# Shaping an antibody Fv against a bacterial glutaredoxin family protein

Target, a glutaredoxin family protein from Gammaproteobacteria: MAAAALQLFSRRGCHLCEDFERALQAWLEVHAPGLALEVIDIDGDEDLRKRYNADVPLLMLGDRLVLQYFFESDRMAQVVRQHV

Starting antibody Fv: VH: EVQLQESGPSLVKPSQTLSLTCSVTGDSITRRLWSWIRKFPGNKLEYMGYIHSDGNTYYHPSLKSRISITRDTSKNQYYLQLNSVTTEDTATYYCARDRGDYWGQGTSVTVSS VL: DIVLTQSPATLSVTPGDSVSLSCRASQSVDLNLHWYQQKSHESPRLLIKYTDLLASGIPSRFSGSGSGTDFTLSINSVETEDFGMYFCQQLYGSTSTFGGGTKLEIK

The site runs from the helix carrying target H15 and L16, across the loop at A54 to V56 and the strand from R64 to Q68, to the loop holding Y69, F70 and E72 and the helix bearing D74, R75 and Q78. The heavy chain starts out mainly over H15, L16, A54, V56, Y69 and F70. The light chain covers the strand and the polar stretch from E72 to Q78.

Each chain is numbered sequentially, without an antibody numbering scheme. Every structure and binding outcome here comes from computation rather than experiment.

## Trial 1: heavy D to L at position 98, light D to H at position 52

If these replacements are applied to the starting design, binding is predicted to fall sharply. Heavy D98, in CDR-H3, rests against target F70, and light D52, in CDR-L2, hydrogen bonds to target Q78. Leucine might seem a natural partner for phenylalanine, but the variant has no reliable modelled pose, and neither replacement can be blamed alone. Both aspartates stay.

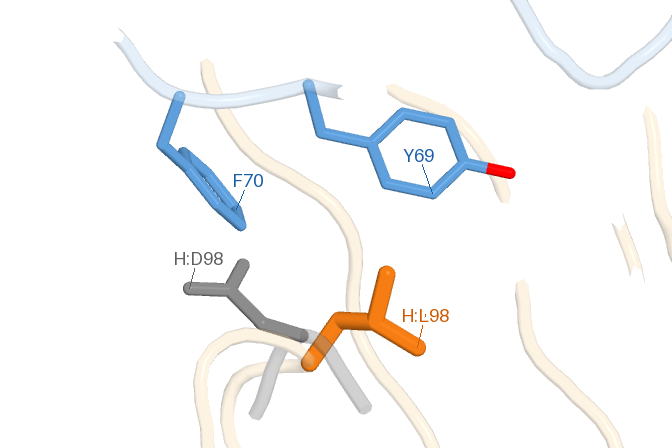
Heavy D to L at position 98 near target Y69 and F70, with the old side chain gray, the new one orange and target residues blue. Only one of the repeated predictions is pictured each time, with dashes for its possible hydrogen bonds; the text follows the consensus of the predictions, so the two can differ.

## Trial 2: heavy Y to M at position 58

According to the prediction, this variant binds about as well as the best design so far. Heavy Y58, in CDR-H2, only grazes target A54, and methionine just brushes A54 and D55. Such a marginal position probably gets little from either a ring or a flexible chain. Tyrosine stays.

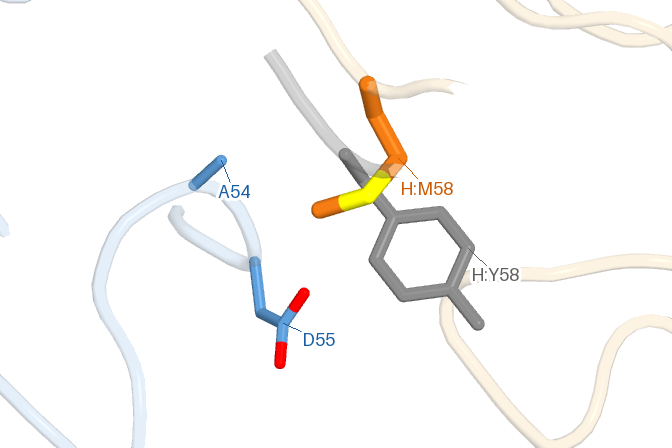
Heavy Y to M at position 58, with target A54 and D55.

## Trial 3: heavy H to V at position 52, light K to N at position 49

Should this pair be adopted, the target is expected to be held far more weakly. Heavy H52, in CDR-H2, lies against target L16, V56 and Y69 and hydrogen bonds to the V56 backbone. Light K49, a framework residue, forms salt bridges with target E72 and D74. Valine's side chain cannot hydrogen bond and asparagine has no charge, so either could be costly. The variant's placement is uncertain, and the pair is dropped.

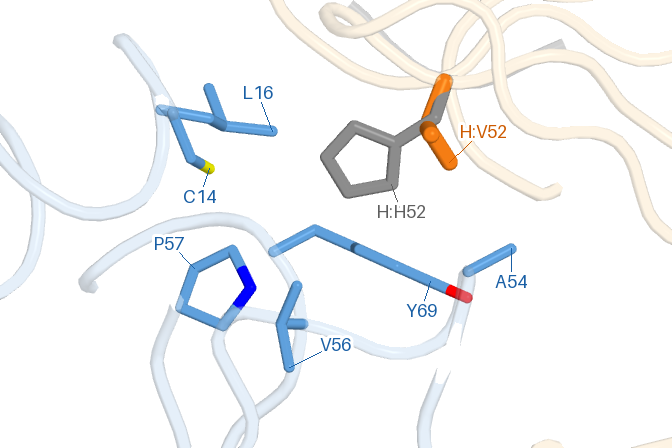
Heavy H to V at position 52, laid onto the earlier design's pose, with target residues including L16, V56 and Y69.

## Trial 4: heavy N to H at position 56, light K to S at position 49

With these replacements, predicted binding goes down. Heavy N56, in CDR-H2, sits against target A54, while serine at light 49 is too short and lacks the charge to replace lysine's salt bridges. No dependable pose emerges. Losing K49 is common to this trial and the previous one, which suggests that its charge matters without isolating it. Neither replacement is kept.

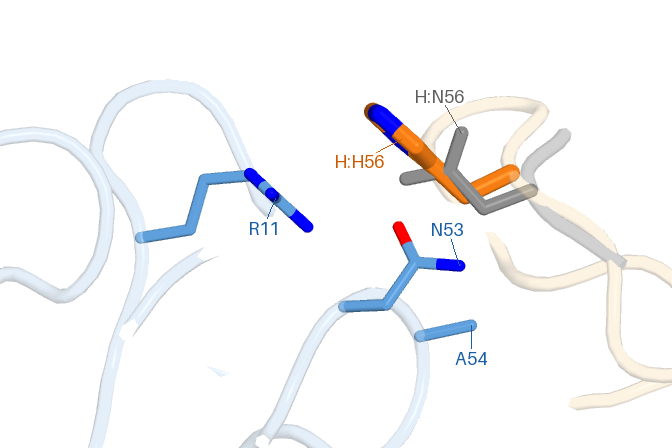
Heavy N to H at position 56, with target R11, N53 and A54.

## Trial 5: heavy S to F at position 53

The prediction has this variant binding worse than the best design so far. Heavy S53, in CDR-H2, makes only glancing contact with target L16. A phenyl ring may be too bulky to fit beside that helix, although the variant is not placed firmly enough to show a clash. Serine stays.

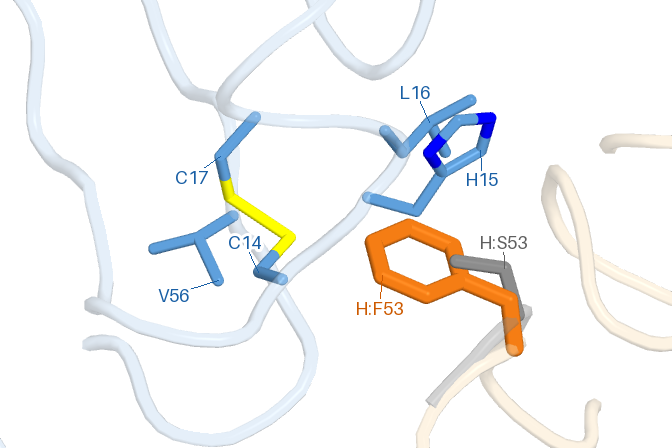
Heavy S to F at position 53, laid onto the earlier design's pose, with target residues including C14, H15 and L16.

## Trial 6: light N to Y at position 32

Should tyrosine be adopted here, the target is predicted to be held about equally tightly. Light N32, in CDR-L1, skims target L65 and R75. Tyrosine leans on L65 and hydrogen bonds to the L65 and V66 backbone. Light L31 also gains contact with target R75, and light S94 bonds to target D55 and Y69. The contacts do not explain why this richer interface brings no advantage. Asparagine stays.

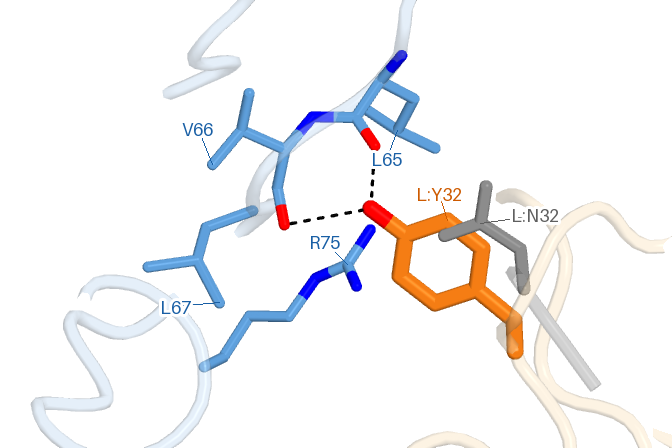
Light N to Y at position 32, with target L65, V66, L67 and R75.

## Trial 7: heavy R to T at position 31

If this replacement is applied, computed binding stays essentially flat. Heavy R31, in CDR-H1, lies against target H15, whereas the shorter threonine only brushes L16 and F70. The arginine's contact therefore seems dispensable, but threonine offers no gain and is not kept.

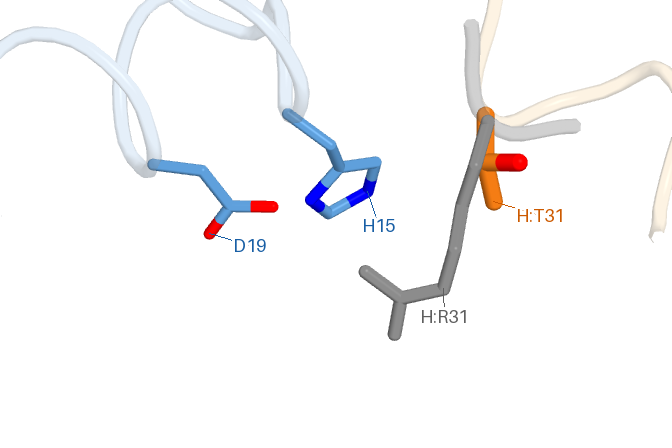
Heavy R to T at position 31, with target H15 and D19.

## Trial 8: heavy H to Y at position 52

According to the prediction, this variant binds better than the best design so far. Like histidine, tyrosine fits against target L16 and Y69 and hydrogen bonds to the V56 backbone, though it no longer packs against V56. The contacts change little, so the reason is an inference: a larger ring may cover this hydrophobic patch better while still offering a polar group to the backbone. Heavy Y52 is carried forward.

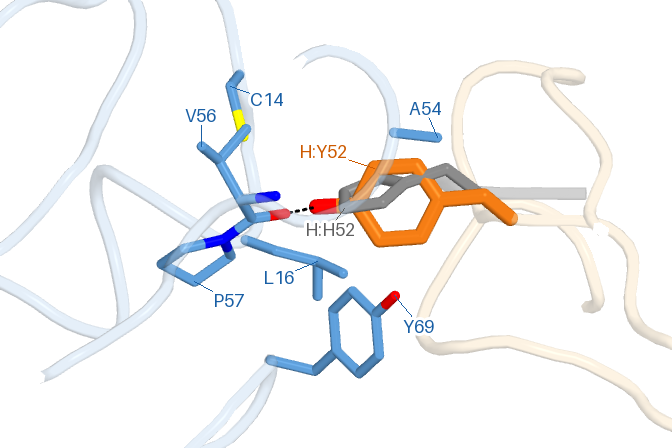
Heavy H to Y at position 52, with target residues including L16, A54, V56 and Y69.

## Trial 9: heavy D to E at position 54, heavy N to Y at position 56

Should both be adopted, the target is expected to be held more tightly. Heavy D54, in CDR-H2, has no consistent target contact. Glutamate, one carbon longer, reaches target C14 and hydrogen bonds to both the backbone and side chain of H15. A carboxylate is well suited to the exposed backbone amides at the start of a helix.

Heavy 56 remains peripheral, with asparagine now grazing target N53 and tyrosine grazing target R11. The glutamate has the clearer structural case, but the trial cannot divide the credit. Both replacements are carried forward.

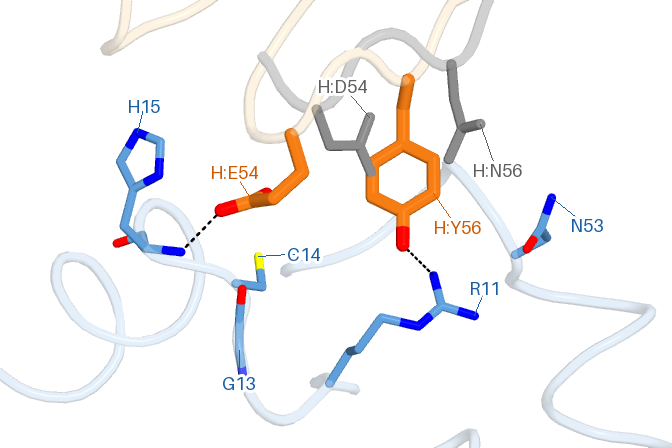
Heavy D to E at position 54 and N to Y at position 56, with target R11, G13, C14, H15 and N53.

## Trial 10: heavy G to E at position 55

If glutamate is placed here, binding is predicted to go down. Neither residue makes steady contact with the target, yet the neighbours suffer. Heavy Y52 loses target Y69, heavy S53 loses its packing on L16, and heavy E54 loses its bond to the H15 backbone. Glycine probably permits a CDR-H2 turn that positions all of them, and it stays.

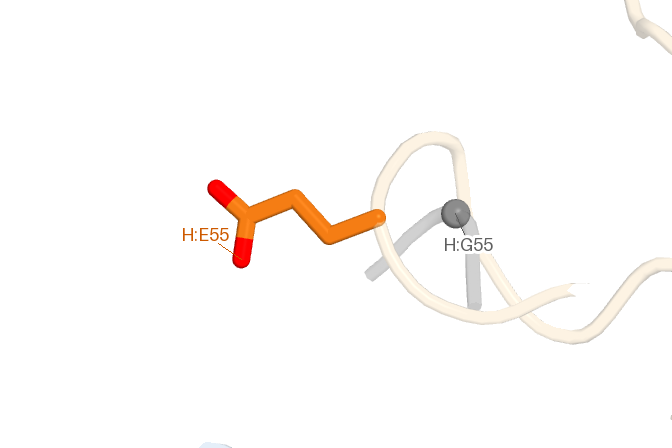
Heavy G to E at position 55, with the old binder laid onto the new pose and no target residue close enough to be drawn.

## Trial 11: heavy Y to N at position 52

The model has this variant binding far worse than the best design so far. Heavy Y52 lies against target L16 and Y69 and, at this stage, bonds to the backbone of A54 and V56. Asparagine only brushes A54. Heavy Y50 gains a bond to target D55, but heavy E54 loses a bond to H15, heavy R99 leaves Y69, and light Y50 stops packing against E72.

Taken with histidine, tyrosine and the paired valine, this suggests that heavy 52 needs a ring's size and reach as well as a polar group. Tyrosine stays.

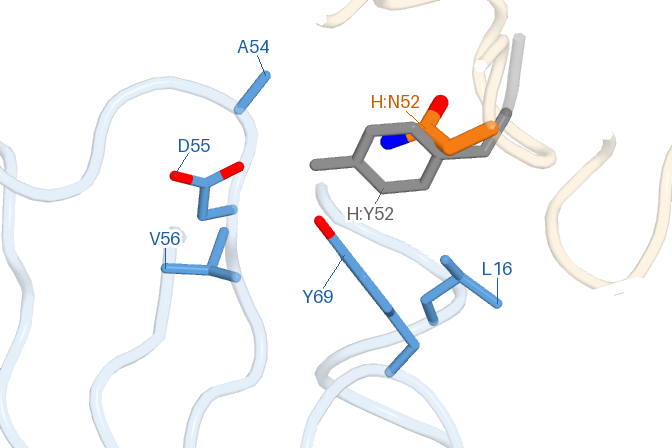
Heavy Y to N at position 52, with target L16, A54, D55, V56 and Y69.

## Trial 12: light L to G at position 31

Should this replacement be adopted, the target is predicted to be held far more tightly. Light L31, in CDR-L1, rests on target Q78, while glycine merely skims R75. The new contacts appear elsewhere. Light D30 gives up its salt bridge with target R64, bonds to the L65 backbone, and uses its own backbone to bond to R75. Light S94 gains a bond to target D55.

Removing the side chain probably lets the loop bend or settle closer to the strand. Light G31 is carried forward.

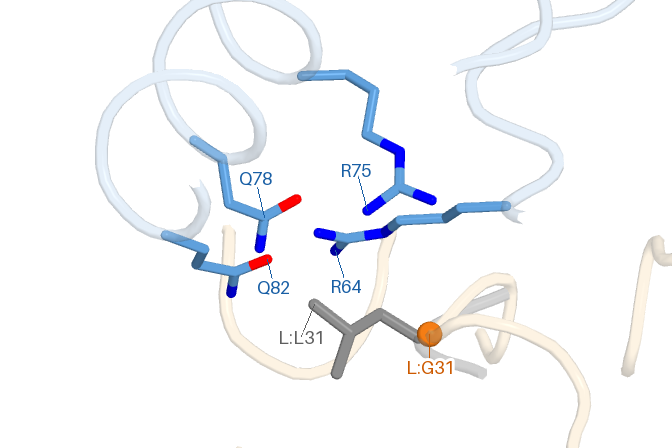
Light L to G at position 31, with target R64, R75, Q78 and Q82.

## Trial 13: heavy D to G at position 98, light G to R at position 31

If these replacements are applied, predicted binding drops steeply. Glycine at heavy 98 retains only a trace of the aspartate's contact with target F70. Arginine at light 31 puts a positive charge close to target R75, and light D30 loses its bonds to R75 and the L65 backbone. Repulsion, crowding and lost packing could all contribute. Neither replacement is kept.

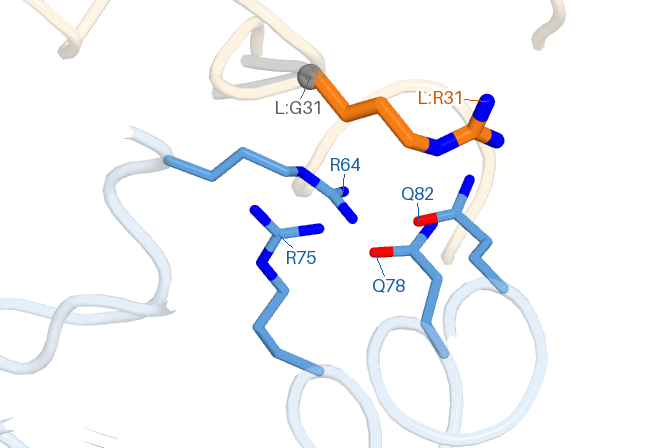
Light G to R at position 31, with target R64, R75, Q78 and Q82.

## Trial 14: light Y to V at position 50

According to the prediction, this variant binds far worse than the best design so far. Light Y50, in CDR-L2, nestles against target L67, E72 and R75, hydrogen bonds to E72, and bonds through its backbone to Q78. Valine has neither the ring nor the hydroxyl, a likely explanation, though its pose is too uncertain to inspect. Tyrosine stays.

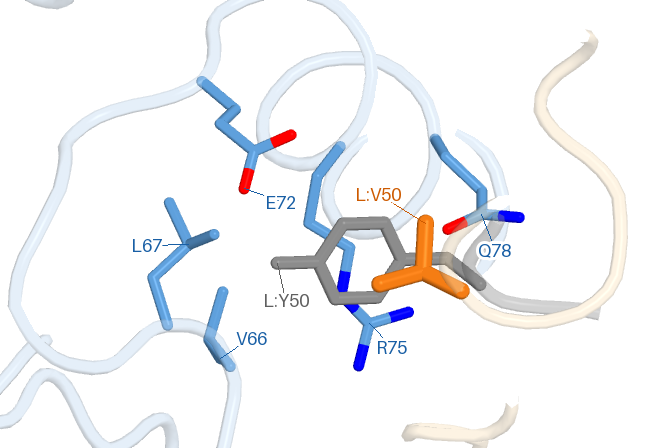
Light Y to V at position 50, laid onto the earlier design's pose, with target V66, L67, E72, R75 and Q78.

## Trial 15: light L to Y at position 53

Should tyrosine be adopted here, the expected hold on the target is much weaker. Light L53, in CDR-L2, sits along target D74, R75 and Q78. Tyrosine bonds to the D74 backbone and still packs against D74 and Q78, but no longer against R75. Light K49 also loses its salt bridge with D74, and light Y50 its bond to E72. The larger ring seems to disturb more than its new bond repays. Leucine stays.

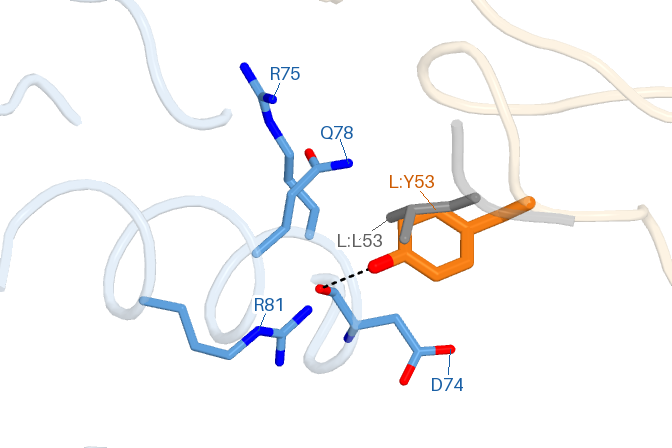
Light L to Y at position 53, with target D74, R75, Q78 and R81.

## Trial 16: heavy R to F at position 99, light N to E at position 32

With this pair applied, binding is predicted to fall a long way. Heavy R99, in CDR-H3, lies against target Y69, and light N32 now hydrogen bonds to the target L65 backbone. Phenylalanine removes a flexible, charged side chain. Glutamate, unlike asparagine or tyrosine, cannot ordinarily donate a side-chain hydrogen bond. With no trustworthy pose, the cause remains open, and both are dropped.

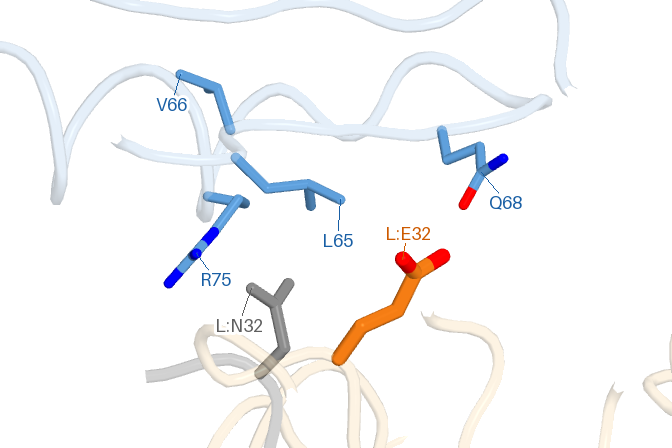
Light N to E at position 32, with target L65, V66, Q68 and R75.

## The resulting design

The best design overall comes from trial 12: VH: EVQLQESGPSLVKPSQTLSLTCSVTGDSITRRLWSWIRKFPGNKLEYMGYIYSEGYTYYHPSLKSRISITRDTSKNQYYLQLNSVTTEDTATYYCARDRGDYWGQGTSVTVSS VL: DIVLTQSPATLSVTPGDSVSLSCRASQSVDGNLHWYQQKSHESPRLLIKYTDLLASGIPSRFSGSGSGTDFTLSINSVETEDFGMYFCQQLYGSTSTFGGGTKLEIK

It carries heavy H to Y at position 52, D to E at position 54 and N to Y at position 56, plus light L to G at position 31. It is predicted to bind far better than the start, and its interface is modelled with confidence.

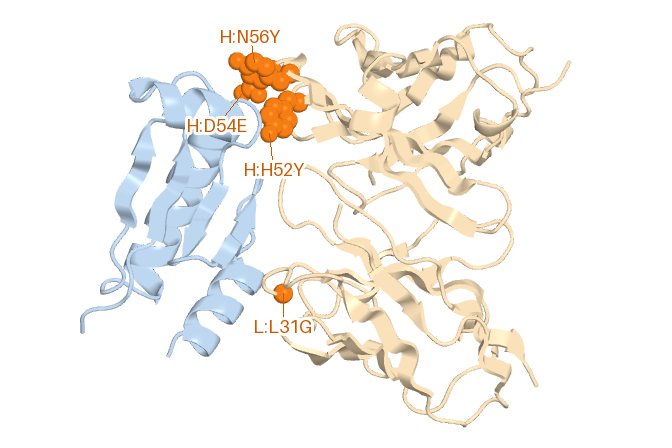
The whole final complex, with the target pale blue, the binder pale orange and side chains that differ from the start as orange spheres.

## What this target wants from a binder

On the heavy chain, the predictions favor tyrosine at 52, covering target L16 and Y69 while bonding to the nearby loop backbone. They favor a small residue at 53 and glycine at 55. Glutamate at 54 reaches target H15, though its benefit is seen only together with tyrosine at 56. Heavy R32, L33, Y50, D98 and R99 surround target Y69 and F70, but none is tested alone. Heavy 31 and 58 tolerate the replacements tried.

On the light chain, the predictions favor glycine at 31, which appears to let D30 bond to target R75 and the L65 backbone. Against the target's E72 to Q78 stretch, they favor tyrosine at 50 and a compact hydrophobic leucine at 53. Lysine at 49, paired with target E72 and D74, and aspartate at 52, bonded to Q78, also look worth keeping, on evidence from paired replacements only.

The predictions argue against shrinking the rings at heavy 52 or light 50, adding bulk at heavy 53 or light 53, and giving heavy 55 a side chain. More tentatively, they argue against placing a positive charge beside target R75.